# Reading a minibinder's interface with a PTS IIB subunit

The starting design is a helical minibinder of 87 residues that rests its second, third and fourth helices against its target, the lactose/cellobiose-specific IIB subunit of a bacterial phosphotransferase system (PTS). All structures and binding effects here come from computation, not experiment.

Target sequence: MIKILLACNAGMSTSLLVNKMKKVAAEHKLEADIKAVPEIQAPSHFNDINILLLGPQIKFLENKMIELADGRFPVVTINTQKYGMMDGLGVLKDAILAIKEFKKANAQ

Starting binder: MSELEKLKKEFKKLKKEINKASEGERRKVFYKLLRYMKKVYKEFDKNGASREYGEFLDEAFDVQIEFGVKVYGEDEANKVIKKVFNQ

A model of the two together, with the target as the first chain:
């Protein structure tokens, strides 16, 4: 089970992206738990996730979120065009790659 | 004038065009909005680490989604957005 958390505003565009990511995960039979929260709520989930994705609108919080994550998982800001296109497959692929790269970097 | 202020000025003009567009004009105006949004997204990737830019981007996202749904409905709007952004 891959646990993906999106931190963002509670806007319409975020809900649409999450729904598209869930559809893609189901189509590929990927066991993924995908949810979105407002950025202020994100730290309460940091003990139970594999990756934090940031909506591009809150990219300015990236360094703060990396600091709060304290090396437990990768923090990645979603590519702006993929977000604007609601590219659920592209975002999901980027997340999986980031998790794999994070595991390689920490496999000591 | 900053690049963000220039983008905001252009966006204000586009919002007026959206509000004035007749039903027969809406598809054309939506394509114009998408070409503009492509420029916004590129500029954000270069410069987009500020709260002010993030707040603008959030507003622009909402307009893109709302107008696209109004003109095409959700599924078809998404196809049009992908077509324009992949060019």
């Amino acid at each position: 089970m891959i646990k993906i958390l999106l931190a963002c505003n509670a806007g319409m565009s975020t809900s649409l992206l999450v729904n598209k990511m869930k559809k893609v995960a189901a189509e590929h039979k990927l066991e993924a738990d995908i949810k979105a929260v407002p950025e202020i709520q994100a730290p309460s989930h940091f003990n139970d996730i594999n990756i934090l994705l940031l909506g591009p609108q809150i990219k300015f919080l990236e360094n703060k979120m990396i600091e709060l994550a304290d090396g437990r998982f990768p923090v990645v800001t979603i590519n702006t065009q993929k977000y604007g296109m609601m590219d659920g497959l592209g975002v999901l692929k980027d997340a999986i790659l980031a998790i794999k790269e994070f595991k390689k970097a920490n496999a000591q | 004038m900053s690049e963000l202020e220039k983008l905001k000025k252009e966006f204000k003009k586009l919002k007026k065009e959206i509000n004035k567009a007749s039903e027969g004009e809406r598809r054309k105006v939506f394509y114009k909005l998408l070409r503009y949004m492509k420029k916004v997204y590129k500029e954000f990737d270069k410069n987009g680490a500020s709260r002010e830019y993030g707040e603008f981007l959030d507003e622009a996202f909402d307009v893109q989604i709302e107008f696209g749904v109004k003109v095409y409905g959700e599924d078809e709007a998404n196809k049009v957005i992908k077509k324009v952004f992949n060019q």

Helix 2 lies over target P56, K59, T80 and G84. Helix 3 runs from target F60 past Q57 to M12, and helix 4 leans on target G84 and M85. Each round edits the parent, meaning the best design so far. Residues belong to the binder unless marked as the target's.

## Round 1: D45L + G54V

D45 in helix 2 hydrogen-bonds to target T80, and G54 in helix 3 grazes target Q57. Is D45L + G54V a gain-of-affinity pair?

Result: No, it sharply reduces predicted affinity, and the parent stays. The variant has no reliably modelled position on the target. A lost hydrogen bond or crowding by valine could be responsible, but the pair does not separate them.

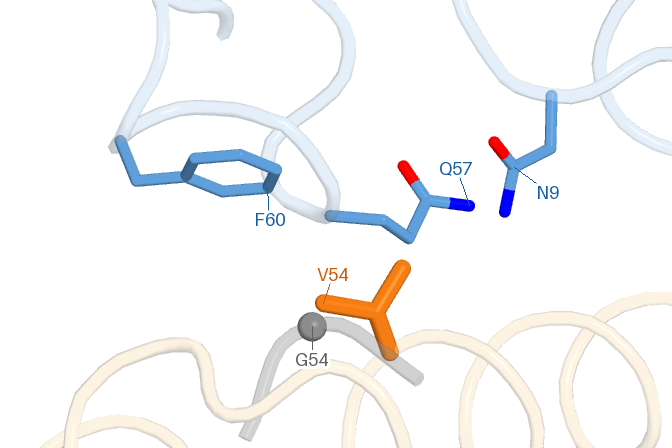
G54V beside target N9, Q57 and F60, with the old side chain gray, the new one orange and target residues blue. These views use one predicted model apiece and draw its polar contacts as dashes; the description keeps to bonds found in a majority of the models.

## Round 2: N86L

N86 in helix 4 just brushes target M85. What happens to affinity when N86L is introduced?

Result: Predicted affinity holds steady, so the edit is dropped. Leucine settles against target M85, while E66 loses contact with target M12. The gain and loss may cancel.

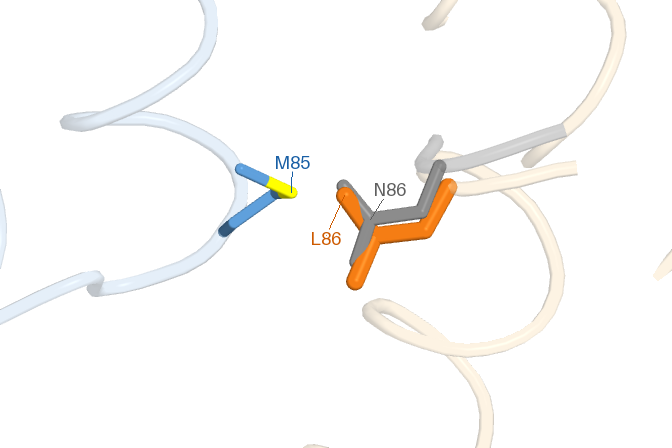
N86L next to target M85.

## Round 3: N78Y

N78, also in helix 4, is in faint contact with target K20, M85 and M86. Is the N78Y variant a stronger or weaker binder than the parent?

Result: Neither, it is predicted to be about on par, and the parent remains. Tyrosine lies against target K20 and M86, I65 reaches target M86, and K82 meets target M85. Extra contact alone is apparently not enough.

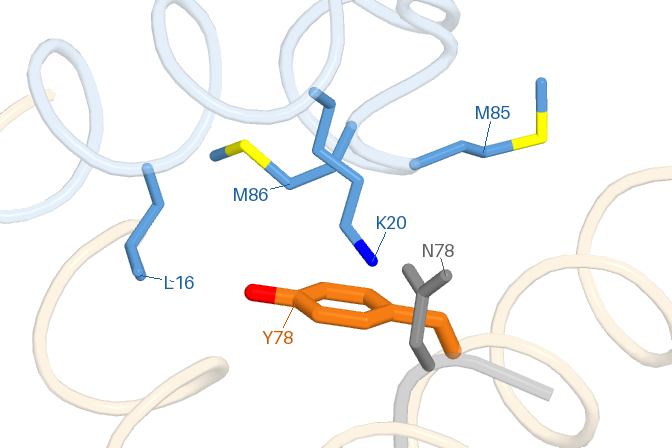
N78Y among target L16, K20, M85 and M86.

## Round 4: R51E + E55I

In helix 3, R51 rests on target F60, while E55 has no lasting contact with the target. Is R51E + E55I neutral for binding?

Result: Yes, it is computed to be neutral, and neither edit is kept. E51 still rests on target F60, suggesting that this contact depends more on the side chain's carbons than on its charge. I55 remains unengaged.

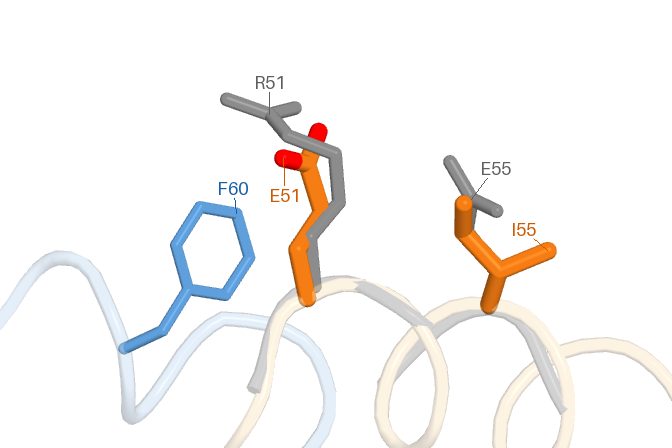
R51E + E55I with target F60.

## Round 5: Y41M

Y41 in helix 2 sits against target T80 and G84. Would Y41M make the design bind any differently from the parent?

Result: Yes, it is predicted to bind far more strongly, and it becomes the parent. Methionine keeps target T80 and trades target G84 for Q81. K82 gains target M85, while F44 loses target T80 and E66 loses target M12. A slim, flexible, nonpolar side chain probably fits this target helix better than a rigid ring does.

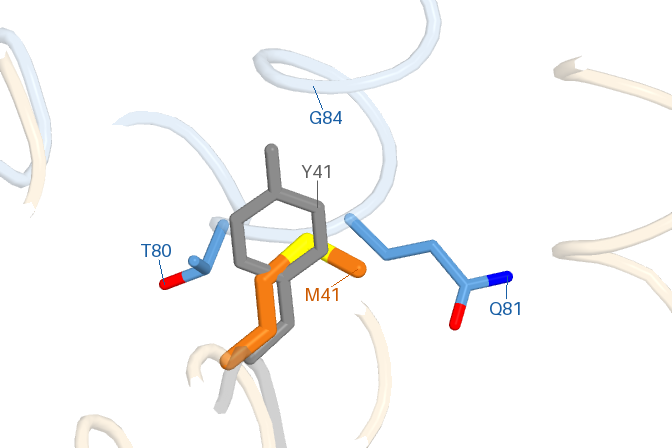
Y41M with target T80, Q81 and G84.

## Round 6: I65A

In this parent, I65 in helix 3 touches target S13 and L16. Is I65A a gain-of-affinity substitution?

Result: Yes, predicted affinity improves, and I65A is carried forward. Alanine sits against target M12 and S13. D62 gains a hydrogen bond to the target S13 backbone, D58 meets target N9, and F61 meets target Q57, although F44 loses target K59 and L57 loses target P56. Removing bulk may let helix 3 settle closer to the target around N9 and S13.

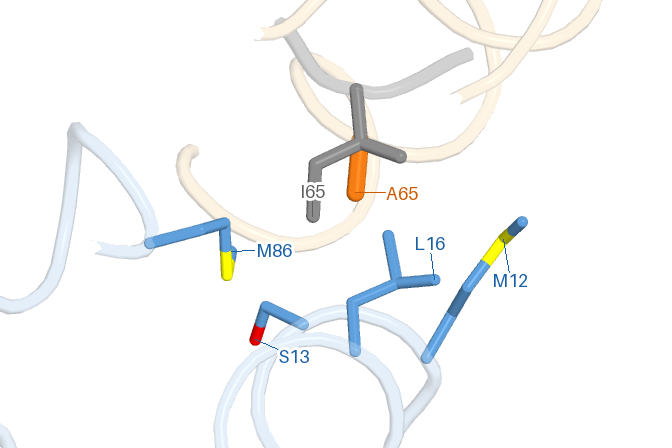
I65A with target M12, S13, L16 and M86.

## Round 7: N86M

N86 now skims target Q81 and M85. What does introducing N86M do to affinity?

Result: Modelled affinity holds steady, and the parent is unchanged. Methionine contacts target M85, and N78 closes on target M86. As with leucine, a nonpolar contact this near the binder's end seems to add little.

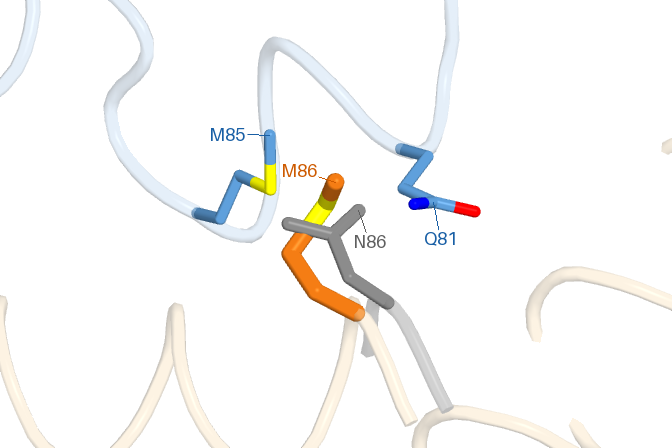
N86M beside target Q81 and M85.

## Round 8: F61S

F61 in helix 3 nestles among target Q57, T80, Y83 and G84. Does the F61S variant bind more strongly or more weakly than the parent?

Result: More weakly, by prediction, so it is set aside. Serine only grazes target S13 and Y83. M41 shifts from target Q81 to G84 and K82 loses target M85, while D45 and L57 gain packing against target T80 and P56, respectively. Serine probably leaves space that these rearrangements do not make up for.

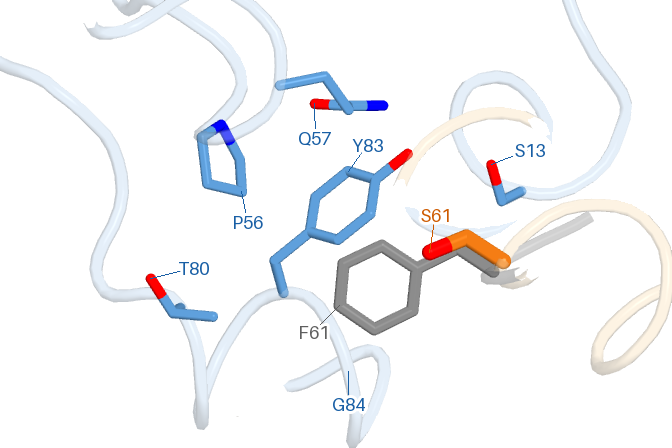
F61S amid target S13, P56, Q57, T80, Y83 and G84.

## Round 9: M41N + Q64N

M41 lies against target T80 and Q81, and Q64 in helix 3 hydrogen-bonds to the target G84 backbone. Is M41N + Q64N a neutral change?

Result: No, it is predicted to be highly detrimental, and the parent stands. N41 keeps only target T80, and N64 has no stable partner, though L57 and F61 gain target P56. Asparagine is plausibly too polar at 41, too short at 64, or both, but their shares of the loss are unknown.

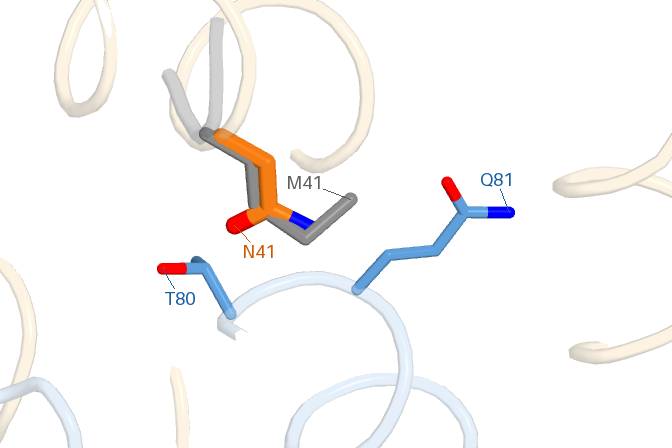
M41N with target T80 and Q81.

## Round 10: Y53W + N78I

Y53 in helix 3 makes no persistent target contact, and N78 lightly touches target K20, M85 and M86. Would Y53W + N78I change how the design binds?

Result: Yes, it is expected to bind more strongly, and both edits enter the parent. I78 presses against target K20 and M86, while W53 stays unengaged. L57 regains target P56 and the F61 backbone hydrogen-bonds to target S13, as F61 loses target Q57 and A65 loses target S13.

Isoleucine suits methionine and lysine's carbon chain, but tyrosine reached the same partners in round 3 without benefit. Side-chain shape or an indirect effect of tryptophan could matter, so neither edit gets sole credit.

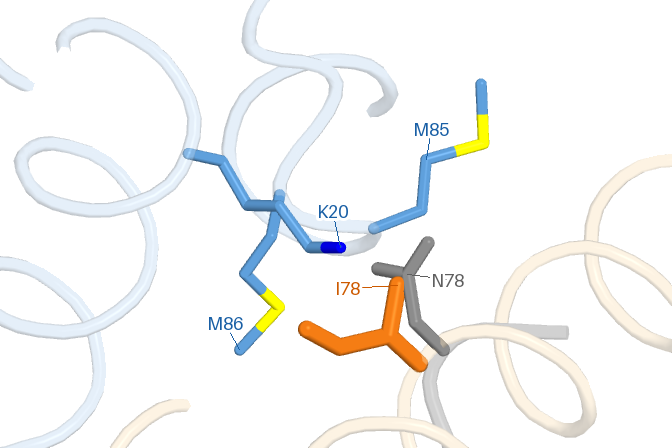
N78I with target K20, M85 and M86.

## Round 11: K82V

K82 in helix 4 leans on target M85. Does K82V bring a gain in affinity?

Result: No, predicted affinity is unchanged, and lysine stays. Valine maintains the contact, while N86 loses a hydrogen bond to target Q81. A short nonpolar group seems to serve as well as lysine's carbon chain.

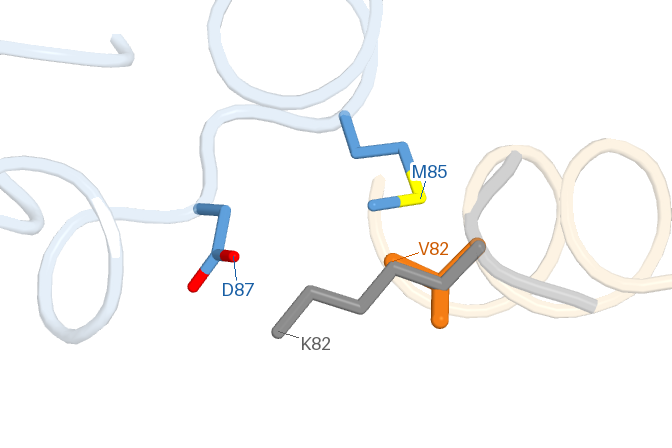
K82V near target M85 and D87.

## Round 12: K82Y

K82Y puts an aromatic ring where lysine meets target M85. What happens to affinity?

Result: Computed affinity stays level, and the parent is retained. Tyrosine also contacts target M85, while I78 loses target K20 and N86 loses its bond to target Q81. Position 82 appears to accept quite different shapes.

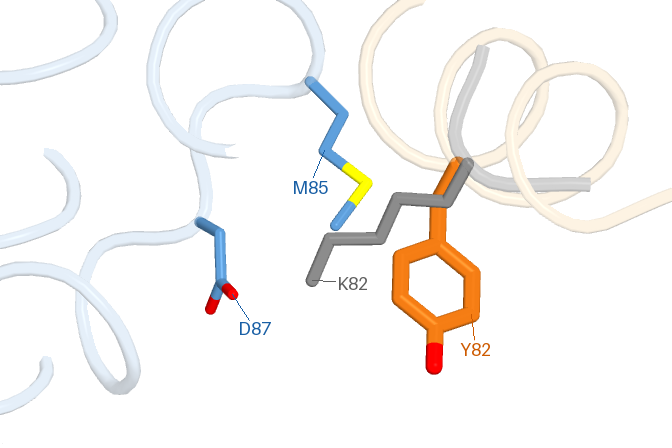
K82Y near target M85 and D87.

## Round 13: E74S

E74 in helix 4 rests against target L16. Is the E74S variant stronger or weaker than the parent?

Result: Neither, the two are modelled as comparable binders, and the edit is not kept. Serine scarcely reaches target L16, which suggests that glutamate's contact there contributes little.

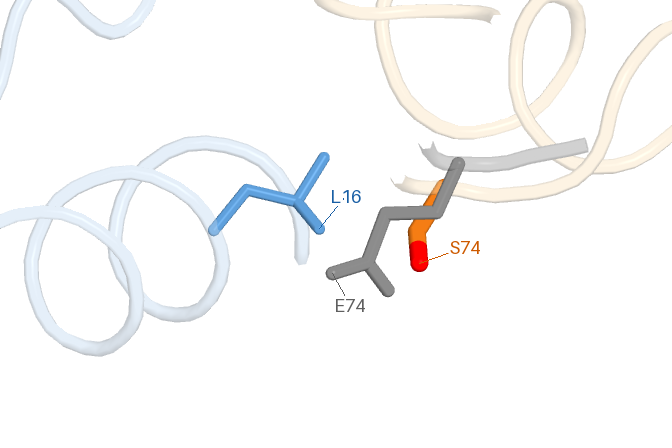
E74S beside target L16.

## Round 14: F61N + E66R

F61 contacts target T80, Y83 and G84, and its backbone bonds to target S13. Farther along helix 3, E66 touches target M12. Is F61N + E66R neutral as far as binding goes?

Result: Yes, the prediction is neutral, and the parent stays. N61 keeps the backbone bond and target Y83, and R66 keeps target M12. A65 gains target S13, while D62 loses target G11 and some hydrogen bonding to target S13.

The contacts do not explain why losing the ring is tolerated here but costly in round 8. The replacement, the parent and the accompanying edit all differ.

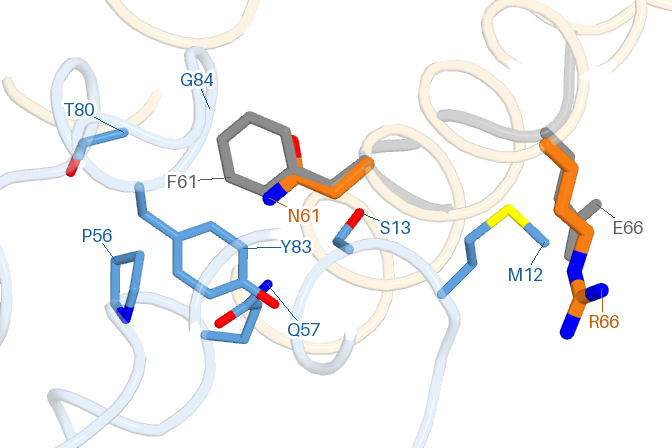
F61N + E66R with target M12, S13, P56, Q57, T80, Y83 and G84.

## Round 15: D58N

D58 in helix 3 touches and hydrogen-bonds to the target loop residues N9 and Q57. Would the D58N variant bind any differently?

Result: No, predicted binding is essentially the same, and aspartate remains. Asparagine touches both residues but bonds only to target Q57. The negative charge and the bond to target N9 both look dispensable.

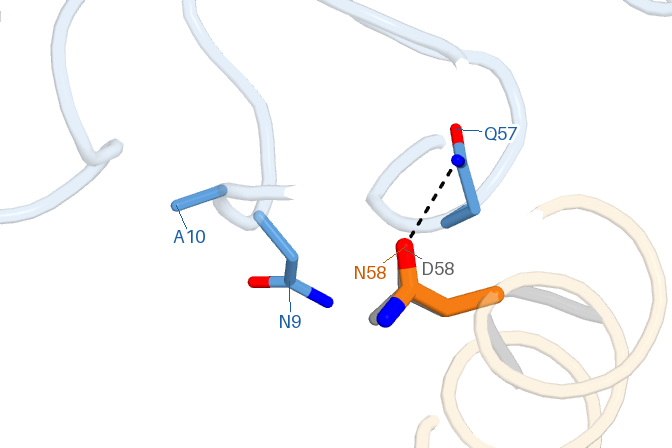
D58N with target N9, A10 and Q57.

## Round 16: D62P

D62 in helix 3 sits against target G11 and hydrogen-bonds to target S13 through both backbone and side chain. Is D62P an affinity-raising edit?

Result: No, computed affinity is unchanged, and the edit is dropped. Proline only brushes target S13. D58 loses its bond to target Q57 and F61 loses target T80, while A65 gains target S13. Given these losses and proline's tendency to strain helices, the contacts leave this tolerance unexplained.

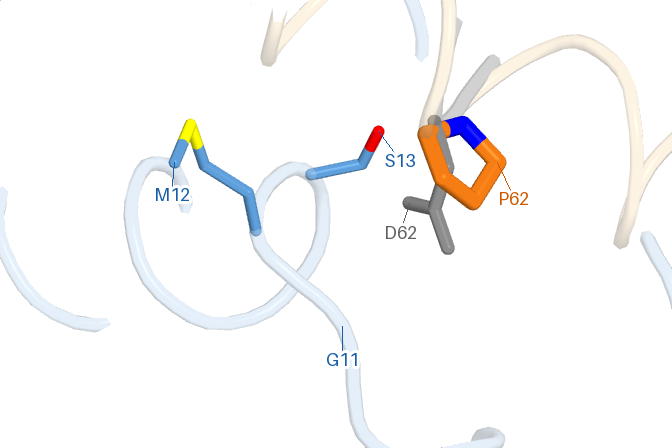
D62P beside target G11, M12 and S13.

## Round 17: E66N

E66 lies against target M12. How does affinity respond to E66N?

Result: Predicted affinity holds steady, and the parent stays. Asparagine keeps target M12 and A65 gains target S13, while D62 gives up target G11 and part of its bonding to target S13. As in round 14, the contact with target M12 seems to need no particular charge.

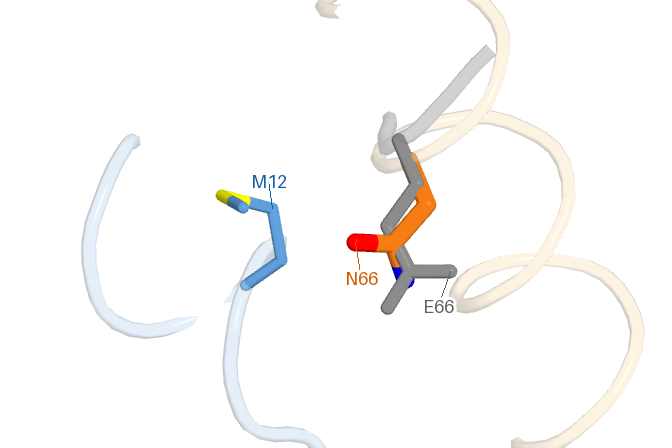
E66N next to target M12.

## The final design

The best design is the round 10 variant, carrying Y41M + Y53W + I65A + N78I. It is predicted to bind far better than the start, and its interface is modelled with confidence.

Final sequence: MSELEKLKKEFKKLKKEINKASEGERRKVFYKLLRYMKKVMKEFDKNGASREWGEFLDEAFDVQAEFGVKVYGEDEAIKVIKKVFNQ

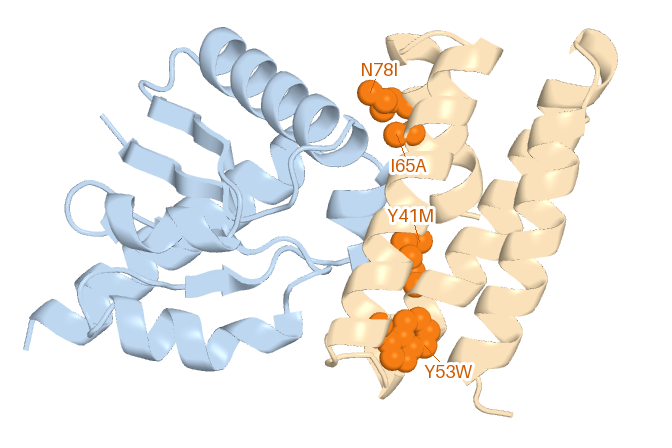
The final complex, with the target pale blue, the binder pale orange and side chains that differ from the start as orange spheres.

## What this target wants

The predictions favor nonpolar cover for the target stretch from T80 to M86, supplied by M41, F61, I78, I81 and F85. The clearest preferences are flexible methionine over tyrosine at 41, and small alanine over isoleucine at 65, beside target M12. Isoleucine at 78 and tryptophan at 53 are supported only as a pair. F44 and L57 cover target P56, though neither is varied here.

Hydrogen bonds surround this packing. Those from D45 to target T80 and from Q64 to the target G84 backbone look worth preserving, with the caveat that each residue is changed only alongside another. Those from D58 and D62 can be partly or largely lost at little predicted cost, and positions 51, 55, 66, 74, 82 and 86 tolerate the replacements tried.

The predictions argue against serine at 61, although asparagine there is tolerated alongside E66R. They argue most strongly against leucine at 45 combined with valine at 54, and against asparagine at both 41 and 64.